# Fitting a nanobody to a Fusarium RanBP2-type domain

The surface this nanobody covers is a patch of strands bearing mostly nonpolar side chains, bordered by loops rich in lysine and arginine. It belongs to our target, a RanBP2-type domain-containing protein from Fusarium, of which the sequence here may be just one domain.

Target: MIETYDKPPETILFWQCRQRLDTKTKCKYLNNKENMTCNGCKSKRGKGDVALDQYKRKIGVLQKVEGVVEYWEHLEPKDSIQEGGTGV

Starting nanobody: QVQLQESGGGLVQAGGSLRLSCAASGRSDDNYVMAWFRQTPGKEREFVAAIHVGIGQTLYADSVKGRLTISRGNAKNTVSLQMNVLKPDDTAVYYCAAGDGWYVNEFDYWGQGTQVTVSS

Modelled complex:
């Protein structure tokens, strides 16, 4: 079960577009958090796009968009050294 | 299987310049990211700069912005790190890395590192 939230992780600064460009290639353009459209491929931010924080760590994945509402999975950064850590 | 080979490290006086290079082999496309990290003894590895090989988009750590420049090299699948106005604090082992995305913790391939020493 994937828990989702109706907002991106609060520490988001960037997102990487991962929308399909063709049958073999996905976009990988890195966008500032305030851009709702990818500057690389012009797709709206959508399912599969990845959120990054100021340390460029993967902190979330967009799971679905319903109307104007984005539903994000929030991830604990991998380079964090924590035992039994708590996520949001 | 990607293999990375760094070059260009060495000893340089403070205020000087140095150019590092990294060549990637074993990959035929350009839809990936190459990056530089650095590490001093007793500290965690620090992100320095990254570039998407095909697109040319760059990303820098705030601590190096304006002094260090990552660019694509003249040879295919090669990136360079131009280091200007070097400070003793820039002394470190510099690692080249390659990965499928921009995430600092998902670079799968690493070079052996090249030492940069900045003397005062």
């Amino acid at each position: 079960m994937i828990e989702t939230y109706d907002k991106p992780p609060e520490t988001i600064l960037f997102w990487q577009c991962r929308q399909r460009l063709d049958t073999k290639t996905k976009c990988k353009y890195l966008n500032n958090k305030e851009n709702m459209t990818c500057n690389g491929c012009k797709s709206k931010r959508g399912k599969g796009d990845v959120a990054l924080d100021q340390y460029k760590r993967k902190i979330g994945v967009l799971q679905k968009v319903e109307g104007v509402v984005e539903y994000w999975e929030h991830l604990e950064p991998k380079d964090s050294i924590q035992e039994g850590g708590t996520g949001v | 299987q990607v293999q990375l080979q760094e070059s260009g490290g060495g000893l340089v006086q403070a205020g000087g310049s140095l150019r590092l290079s990294c060549a990637a082999s074993g990959r035929s496309d350009d839809n990936y990211v190459m990056a530089w990290f650095r590490q001093t003894p007793g500290k965690e590895r620090e992100f320095v700069a990254a570039i998407h090989v095909g697109i040319g988009q760059t990303l820098y750590a705030d601590s190096v912005k304006g002094r260090l420049t990552i660019s694509r090299g003249n040879a295919k699948n090669t990136v360079s790190l131009q280091m200007n106005v070097l400070k003793p604090d820039d002394t470190a082992v510099y690692y080249c890395a390659a990965g499928d995305g921009w995430y600092v913790n998902e670079f799968d391939y690493w070079g052996q590192g090249t030492q940069v020493t900045v003397s005062s």

Every structure and verdict here comes from computation, with no affinity measured. Residues are numbered sequentially along each chain, without an antibody numbering scheme. All replacements are in the nanobody, and each mutant is built on and compared with the running best, initially the starting design.

## 1. N31Q and L59D

Is the N31Q, L59D mutant a weaker or stronger partner for the target?

Prediction: Weaker, it appears.

In CDR1, N31 rests against target K28 and shares a backbone hydrogen bond with it. In CDR2, L59 lies against target F14, L30 and K56. The mutant cannot be placed reliably on the target. A charge beside two nonpolar residues may be costly, but either replacement could be responsible.

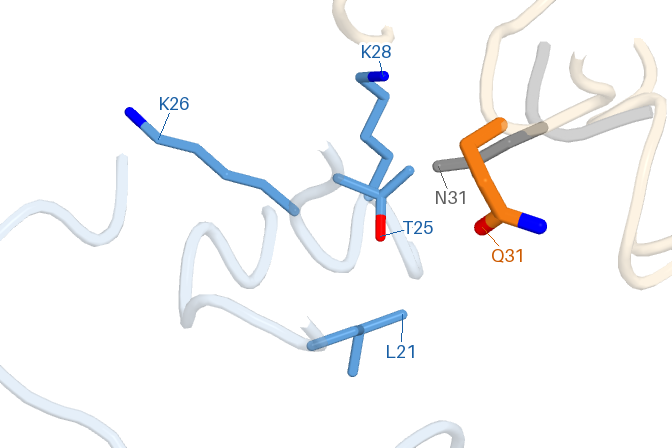
N31Q near target K26 and K28, with the old side chain gray, the new one orange and target residues blue. In every panel, a dashed line is a polar contact in that particular model; some don't hold up in repeat predictions, and the text doesn't count them.

## 2. N105Y

Suppose we introduce N105Y. What happens to binding?

Prediction: Binding decreases.

N105, in CDR3, only grazes target R57, K58 and K78, and with tyrosine the pose becomes uncertain. The ring may be hard to accommodate, though such faint contacts explain little.

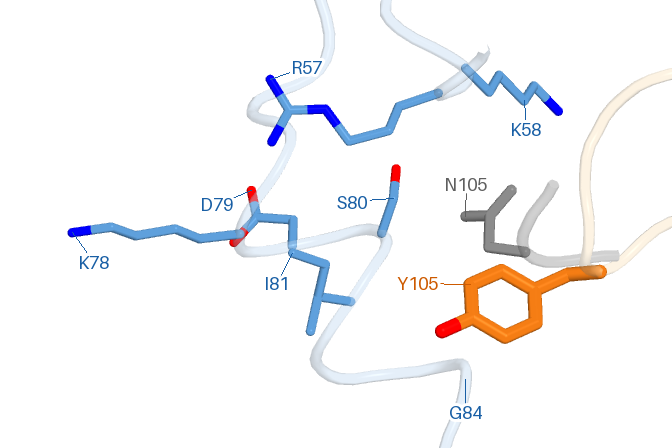
N105Y with target R57, K58 and K78.

## 3. I55V and L59M

Consider I55V with L59M. Does the pair raise, lower or preserve binding?

Prediction: Lowers it.

I55, in CDR2, leans on target Y29, while L59 covers target F14 and L30. Valine is shorter than isoleucine and methionine more flexible than leucine, so either might loosen the fit, but there is no dependable model to show which.

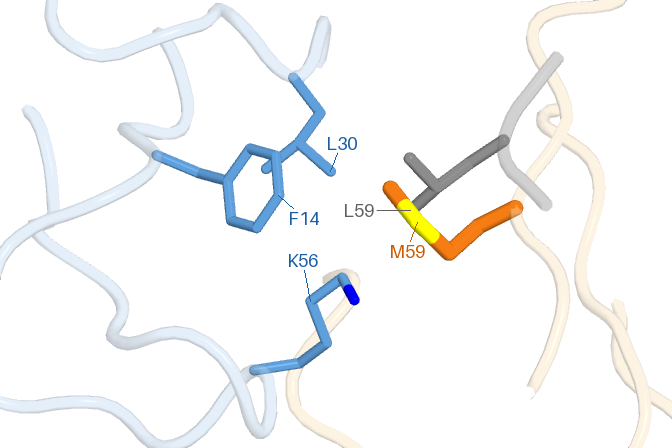
L59M with target F14, L30 and K56.

## 4. D100T

Claim: the D100T mutant and the running best bind about equally. True or false?

Prediction: False; the mutant binds far worse.

D100, in CDR3, holds target K28 through a salt bridge and a backbone hydrogen bond. Threonine is neutral and cannot form a salt bridge, which probably explains why no convincing complex emerges.

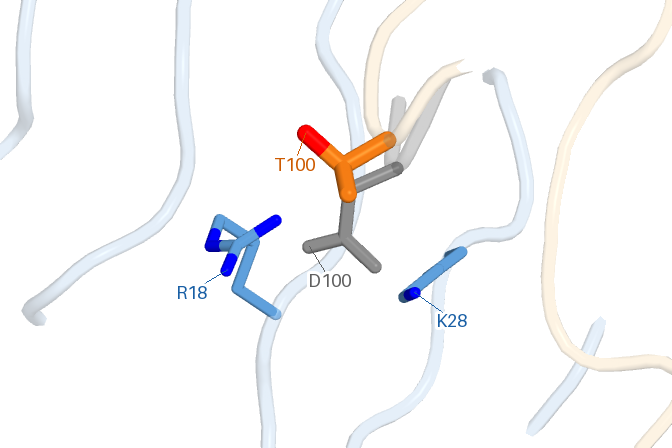
D100T, laid onto the earlier pose, with target R18 and K28.

## 5. L59D and W102K

Up, down or flat: binding after L59D and W102K?

Prediction: Down, a long way.

W102, in CDR3, lies against target Q16 and L30, with hydrogen bonds involving backbone atoms to both Q16 and K28. Lysine removes the broad ring and adds positive charge near target K28, while D59 again puts an acid by nonpolar residues. Both could contribute, and the mutant finds no settled pose.

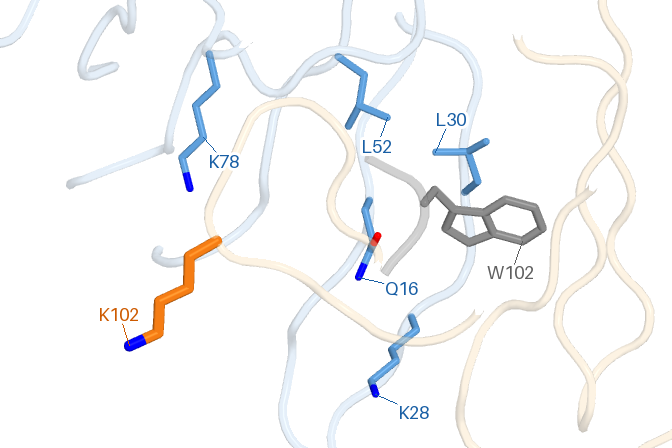
W102K, laid onto the earlier pose, with target Q16, K28 and L30.

## 6. L59W and W102V

Do L59W and W102V make a weaker or stronger partner?

Prediction: Much weaker, it appears.

Both positions stay hydrophobic around target L30, yet the binding mode is unresolved. Valine can neither span the surface W102 covers nor donate a side-chain hydrogen bond, and W59 may crowd its neighbors. Shape seems to matter here, though the two effects cannot be separated.

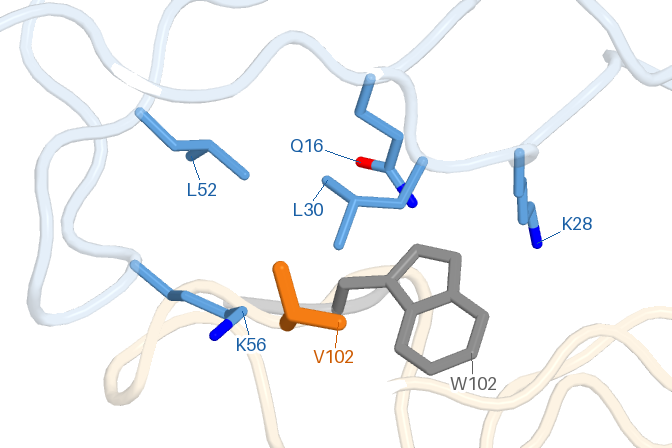
W102V with target Q16, K28 and L30.

## 7. Q57I

We introduce Q57I next. What happens to binding?

Prediction: Binding decreases sharply.

Q57, in CDR2, nestles against target Y29 and L30 and hydrogen-bonds to the L30 backbone. Isoleucine has no polar tip to make that bond, a likely reason the model cannot place this mutant with confidence.

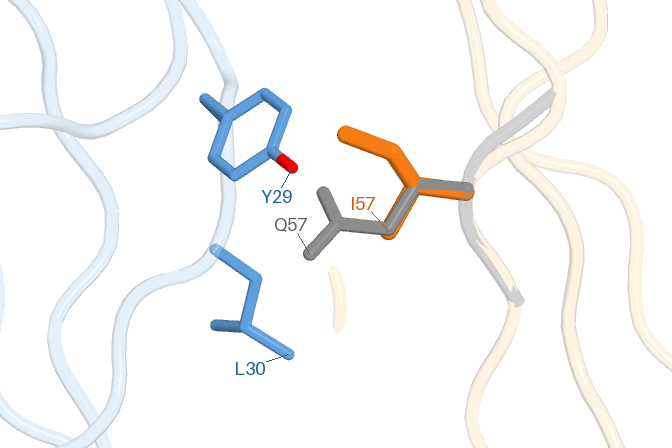
Q57I, laid onto the earlier pose, with target Y29 and L30.

## 8. Y103L

Consider Y103L. Does it raise, lower or preserve binding?

Prediction: Lowers it greatly.

Y103, in CDR3, spreads across target Q16, V50, L52 and K58. The leucine mutant yields no trustworthy pose. Leucine is hydrophobic too, but presumably lacks the reach and flat face needed to cover this patch.

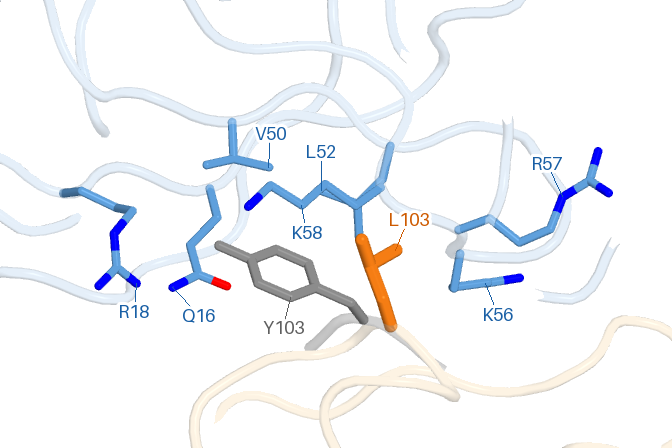
Y103L, laid onto the earlier pose, with target Q16, V50, L52 and K58.

## 9. N31F and G101K

Claim: N31F with G101K leaves binding about equal to that of the running best. True or false?

Prediction: False; the mutant binds far worse.

N31 sits against target K28, and G101, in CDR3, just brushes target Q16. The mutant's placement is uncertain. F31 may be too bulky, or K101 may be repelled by nearby target R18 and K28.

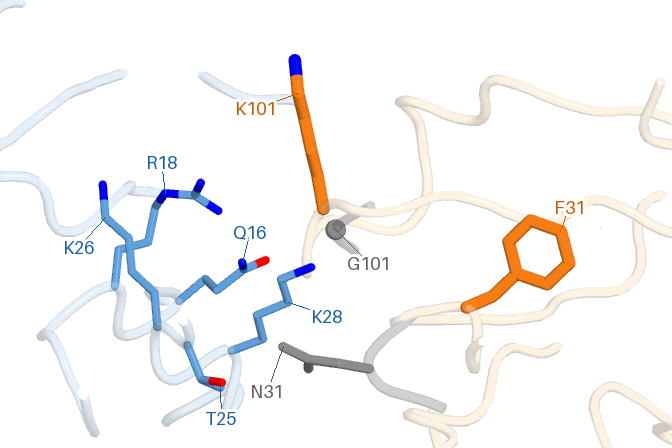
N31F and G101K, laid onto the earlier pose, with target Q16, R18 and K28.

## 10. G101H

Up, down or flat: binding after G101H?

Prediction: Up.

Where glycine hardly meets the target, histidine hydrogen-bonds to target Q16 and R18. Its ring can donate and accept hydrogen bonds while staying mostly neutral, which plausibly suits a site beside arginine. G101H joins the running best.

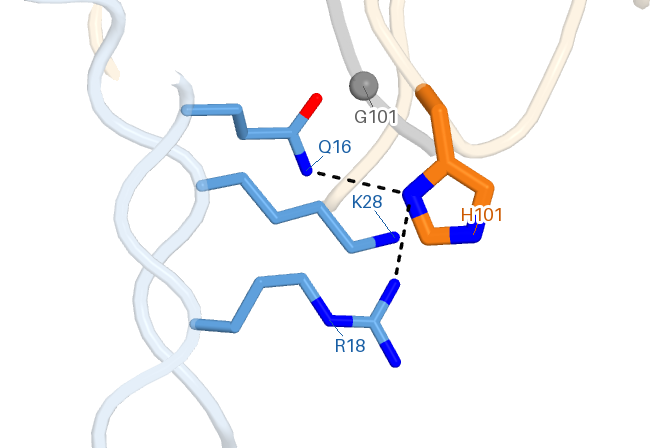
G101H with target Q16, R18 and K28.

## 11. W102L and E106W

Is the W102L, E106W mutant a weaker or stronger partner?

Prediction: Far weaker, it appears.

Leucine gives up some of the breadth W102 lays over target Q16 and L30, along with its hydrogen-bonding ring nitrogen. E106, in CDR3, has only a glancing contact with target K58, but replacing it removes an acid near a basic loop. No reliable pose results. Suspicion falls on losing W102, although that change is never tested alone.

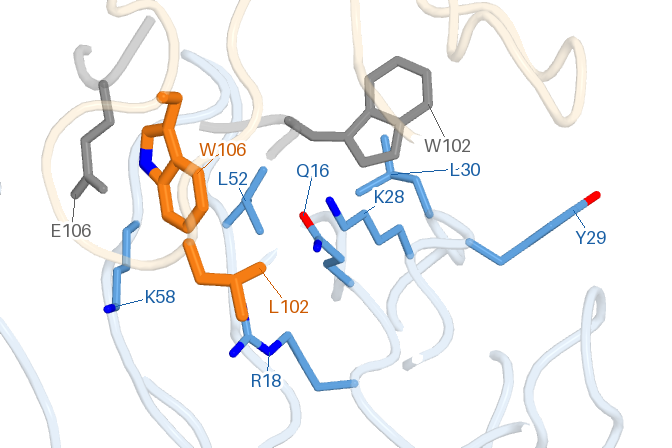
W102L and E106W, laid onto the earlier pose, with target Q16, L30 and K58.

## 12. Q57N

Suppose we make Q57N. What happens to binding?

Prediction: Binding decreases steeply.

Asparagine keeps the amide of glutamine but is one carbon shorter, and the complex is no longer modelled convincingly. Reaching the backbone of target L30 while lying against target Y29 seems to require the right length as well as polarity.

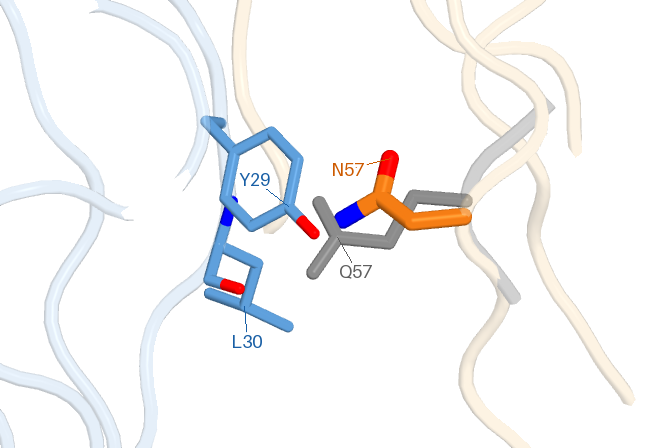
Q57N with target Y29 and L30.

## 13. Q57I with H101 present

Consider Q57I again, now that the running best carries H101. Does it raise, lower or preserve binding?

Prediction: Lowers it by a wide margin.

The pose is again unresolved. The histidine apparently cannot compensate for losing the hold Q57 has on the backbone of target L30.

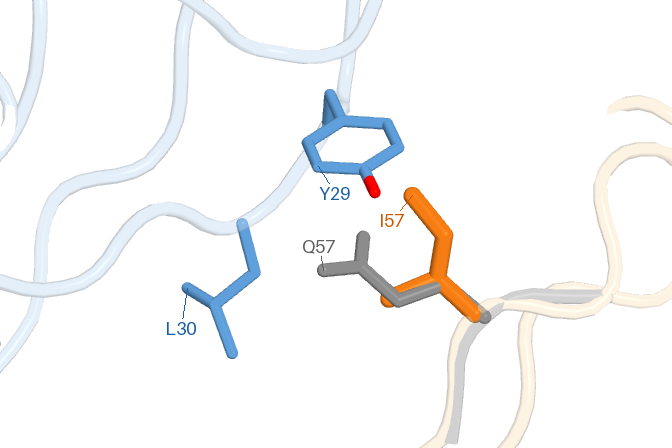
Q57I, laid onto the earlier pose, beside target Y29 and L30.

## 14. H52F and N105L

Claim: the H52F, N105L mutant and the running best bind about equally. True or false?

Prediction: False; the mutant binds much worse.

H52, in CDR2, lightly touches target K28, and N105 now rests on target R57. Both replacements put nonpolar groups beside charged residues, and the mutant has no dependable pose. These few contacts do not explain so large a drop.

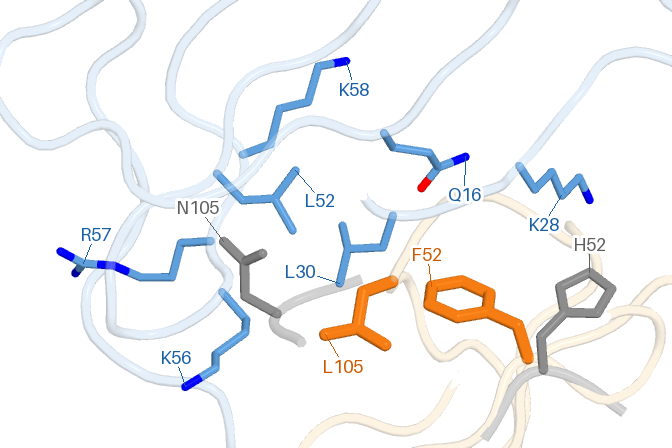
H52F and N105L, laid onto the earlier pose, with target K28 and R57.

## 15. Y103W

Up, down or flat: binding after Y103W?

Prediction: Up.

Tryptophan keeps the contacts tyrosine makes with target V50, L52 and K58, and trades Q16 for R57. Its larger ring probably covers the nonpolar patch and neighboring side-chain stems more fully.

Elsewhere, nanobody N31 gains a hydrogen bond to the backbone of target K26, nanobody Y60 gains a backbone hydrogen bond with target K56, and the backbone bond of D100 moves from target K28 to Q16. Y103W is carried forward.

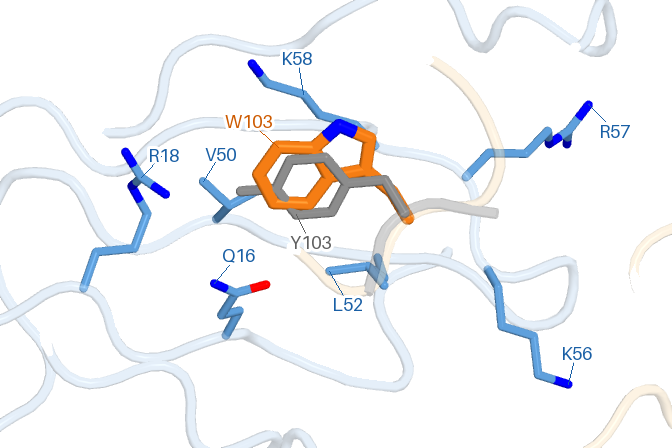
Y103W with target V50, L52, R57 and K58.

## 16. W103K

Does W103K make a weaker or stronger partner?

Prediction: Far weaker, it appears.

Lysine replaces the broad face over target V50 and L52 with a thin chain, and brings positive charge toward target R57 and K58. No credible pose emerges. Together with the leucine result, this suggests the position needs an aromatic ring.

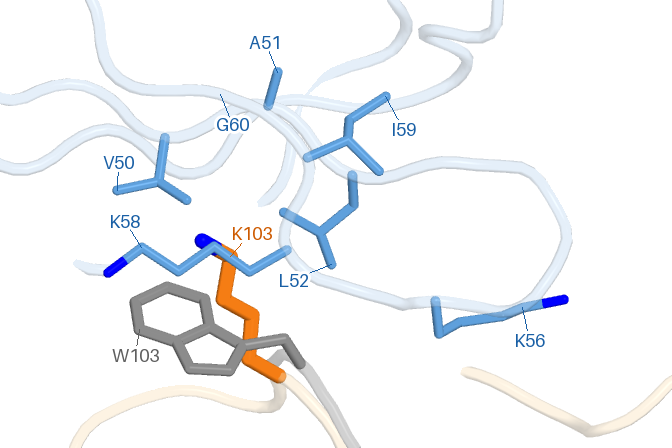
W103K, laid onto the earlier pose, with target V50, L52 and K58.

## 17. L59N

Now we introduce L59N. What happens to binding?

Prediction: Binding stays about where it is.

Asparagine loses target F14, stays against L30 and K56, and adds a hydrogen bond to K56. Meanwhile nanobody V104 picks up target I81, and W103 lets go of target R57. The gains and losses seem to cancel, so position 59 need not be hydrophobic. The running best keeps leucine.

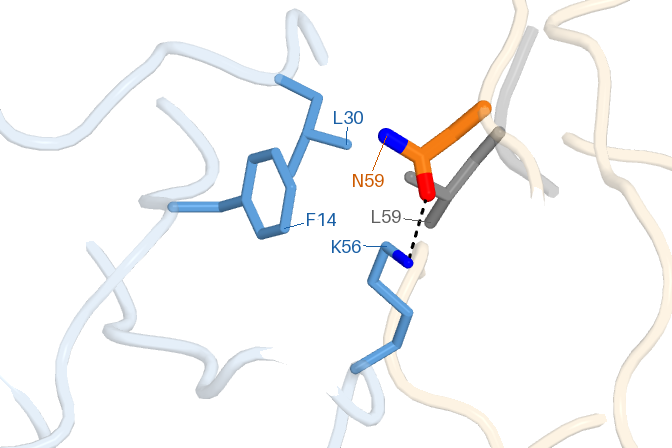
L59N with target F14, L30 and K56.

## 18. N31D and D100E

Consider N31D with D100E. Does the pair raise, lower or preserve binding?

Prediction: Raises it.

D31 gives up the hydrogen bond N31 makes to target K26, keeps the backbone bond with K28, and adds packing and a salt bridge there. E100 retains the salt bridge to target K28, though with less packing, and its backbone bond returns from Q16 to K28.

Elsewhere, nanobody F47 meets target K56, I55 meets target K28, and H101 regains a hydrogen bond to target Q16. Nanobody Y60 loses its bond to target K56, but R27 of the nanobody no longer sits close to the like charge of target K28. Two acids sharing one lysine plausibly explain the gain, though neither replacement can be credited alone. Both are kept.

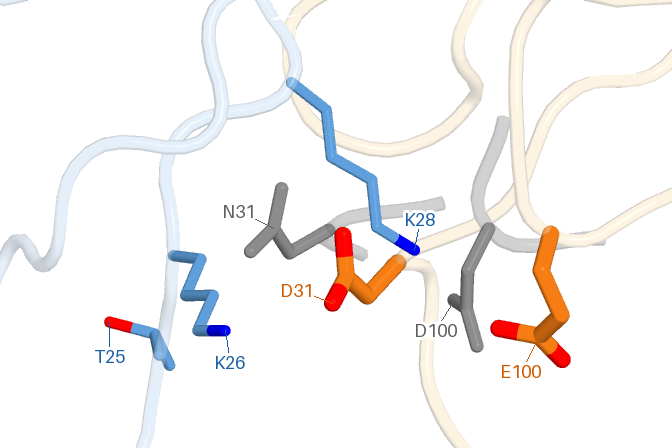
N31D and D100E with target T25, K26 and K28.

## What the target asks of a binder

The overall best carries N31D, D100E, G101H and Y103W. Its interface is modelled with confidence, and it is predicted to bind far better than the starting design.

Final nanobody: QVQLQESGGGLVQAGGSLRLSCAASGRSDDDYVMAWFRQTPGKEREFVAAIHVGIGQTLYADSVKGRLTISRGNAKNTVSLQMNVLKPDDTAVYYCAAGEHWWVNEFDYWGQGTQVTVSS

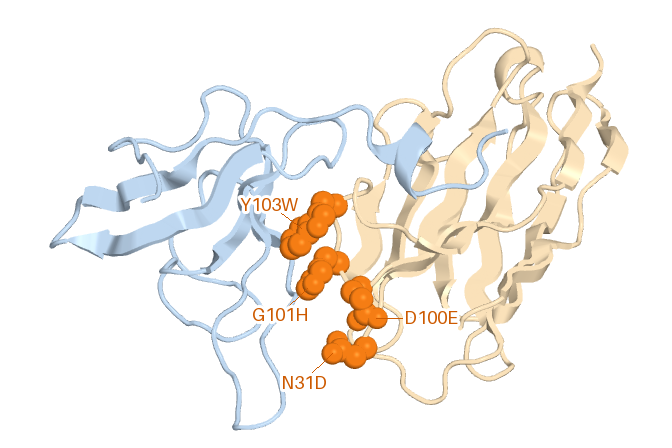
The final complex, with the target pale blue, the nanobody pale orange and the side chains that differ from the start as orange spheres.

The predictions favor acids at nanobody positions 31 and 100 around target K28, and histidine at 101 to hydrogen-bond with target Q16. They favor large aromatics in CDR3: W102 over target Q16 and L30, and W103 over target V50 and L52. Beside these, nanobody V104 pairs backbone to backbone with target K56.

In CDR2, the models prefer glutamine at 57 to reach the backbone of target L30, while 59 accepts leucine or asparagine. Framework residues F37, R45 and W110 also meet target I81, though no mutant tests them.

The predictions argue against removing the acid at 100, shortening Q57 or making it nonpolar, and putting leucine or lysine at 103 or tyrosine at 105. Less certainly, because the evidence comes from paired replacements, they also argue against giving up W102 or adding lysine at 101 beside this already basic surface.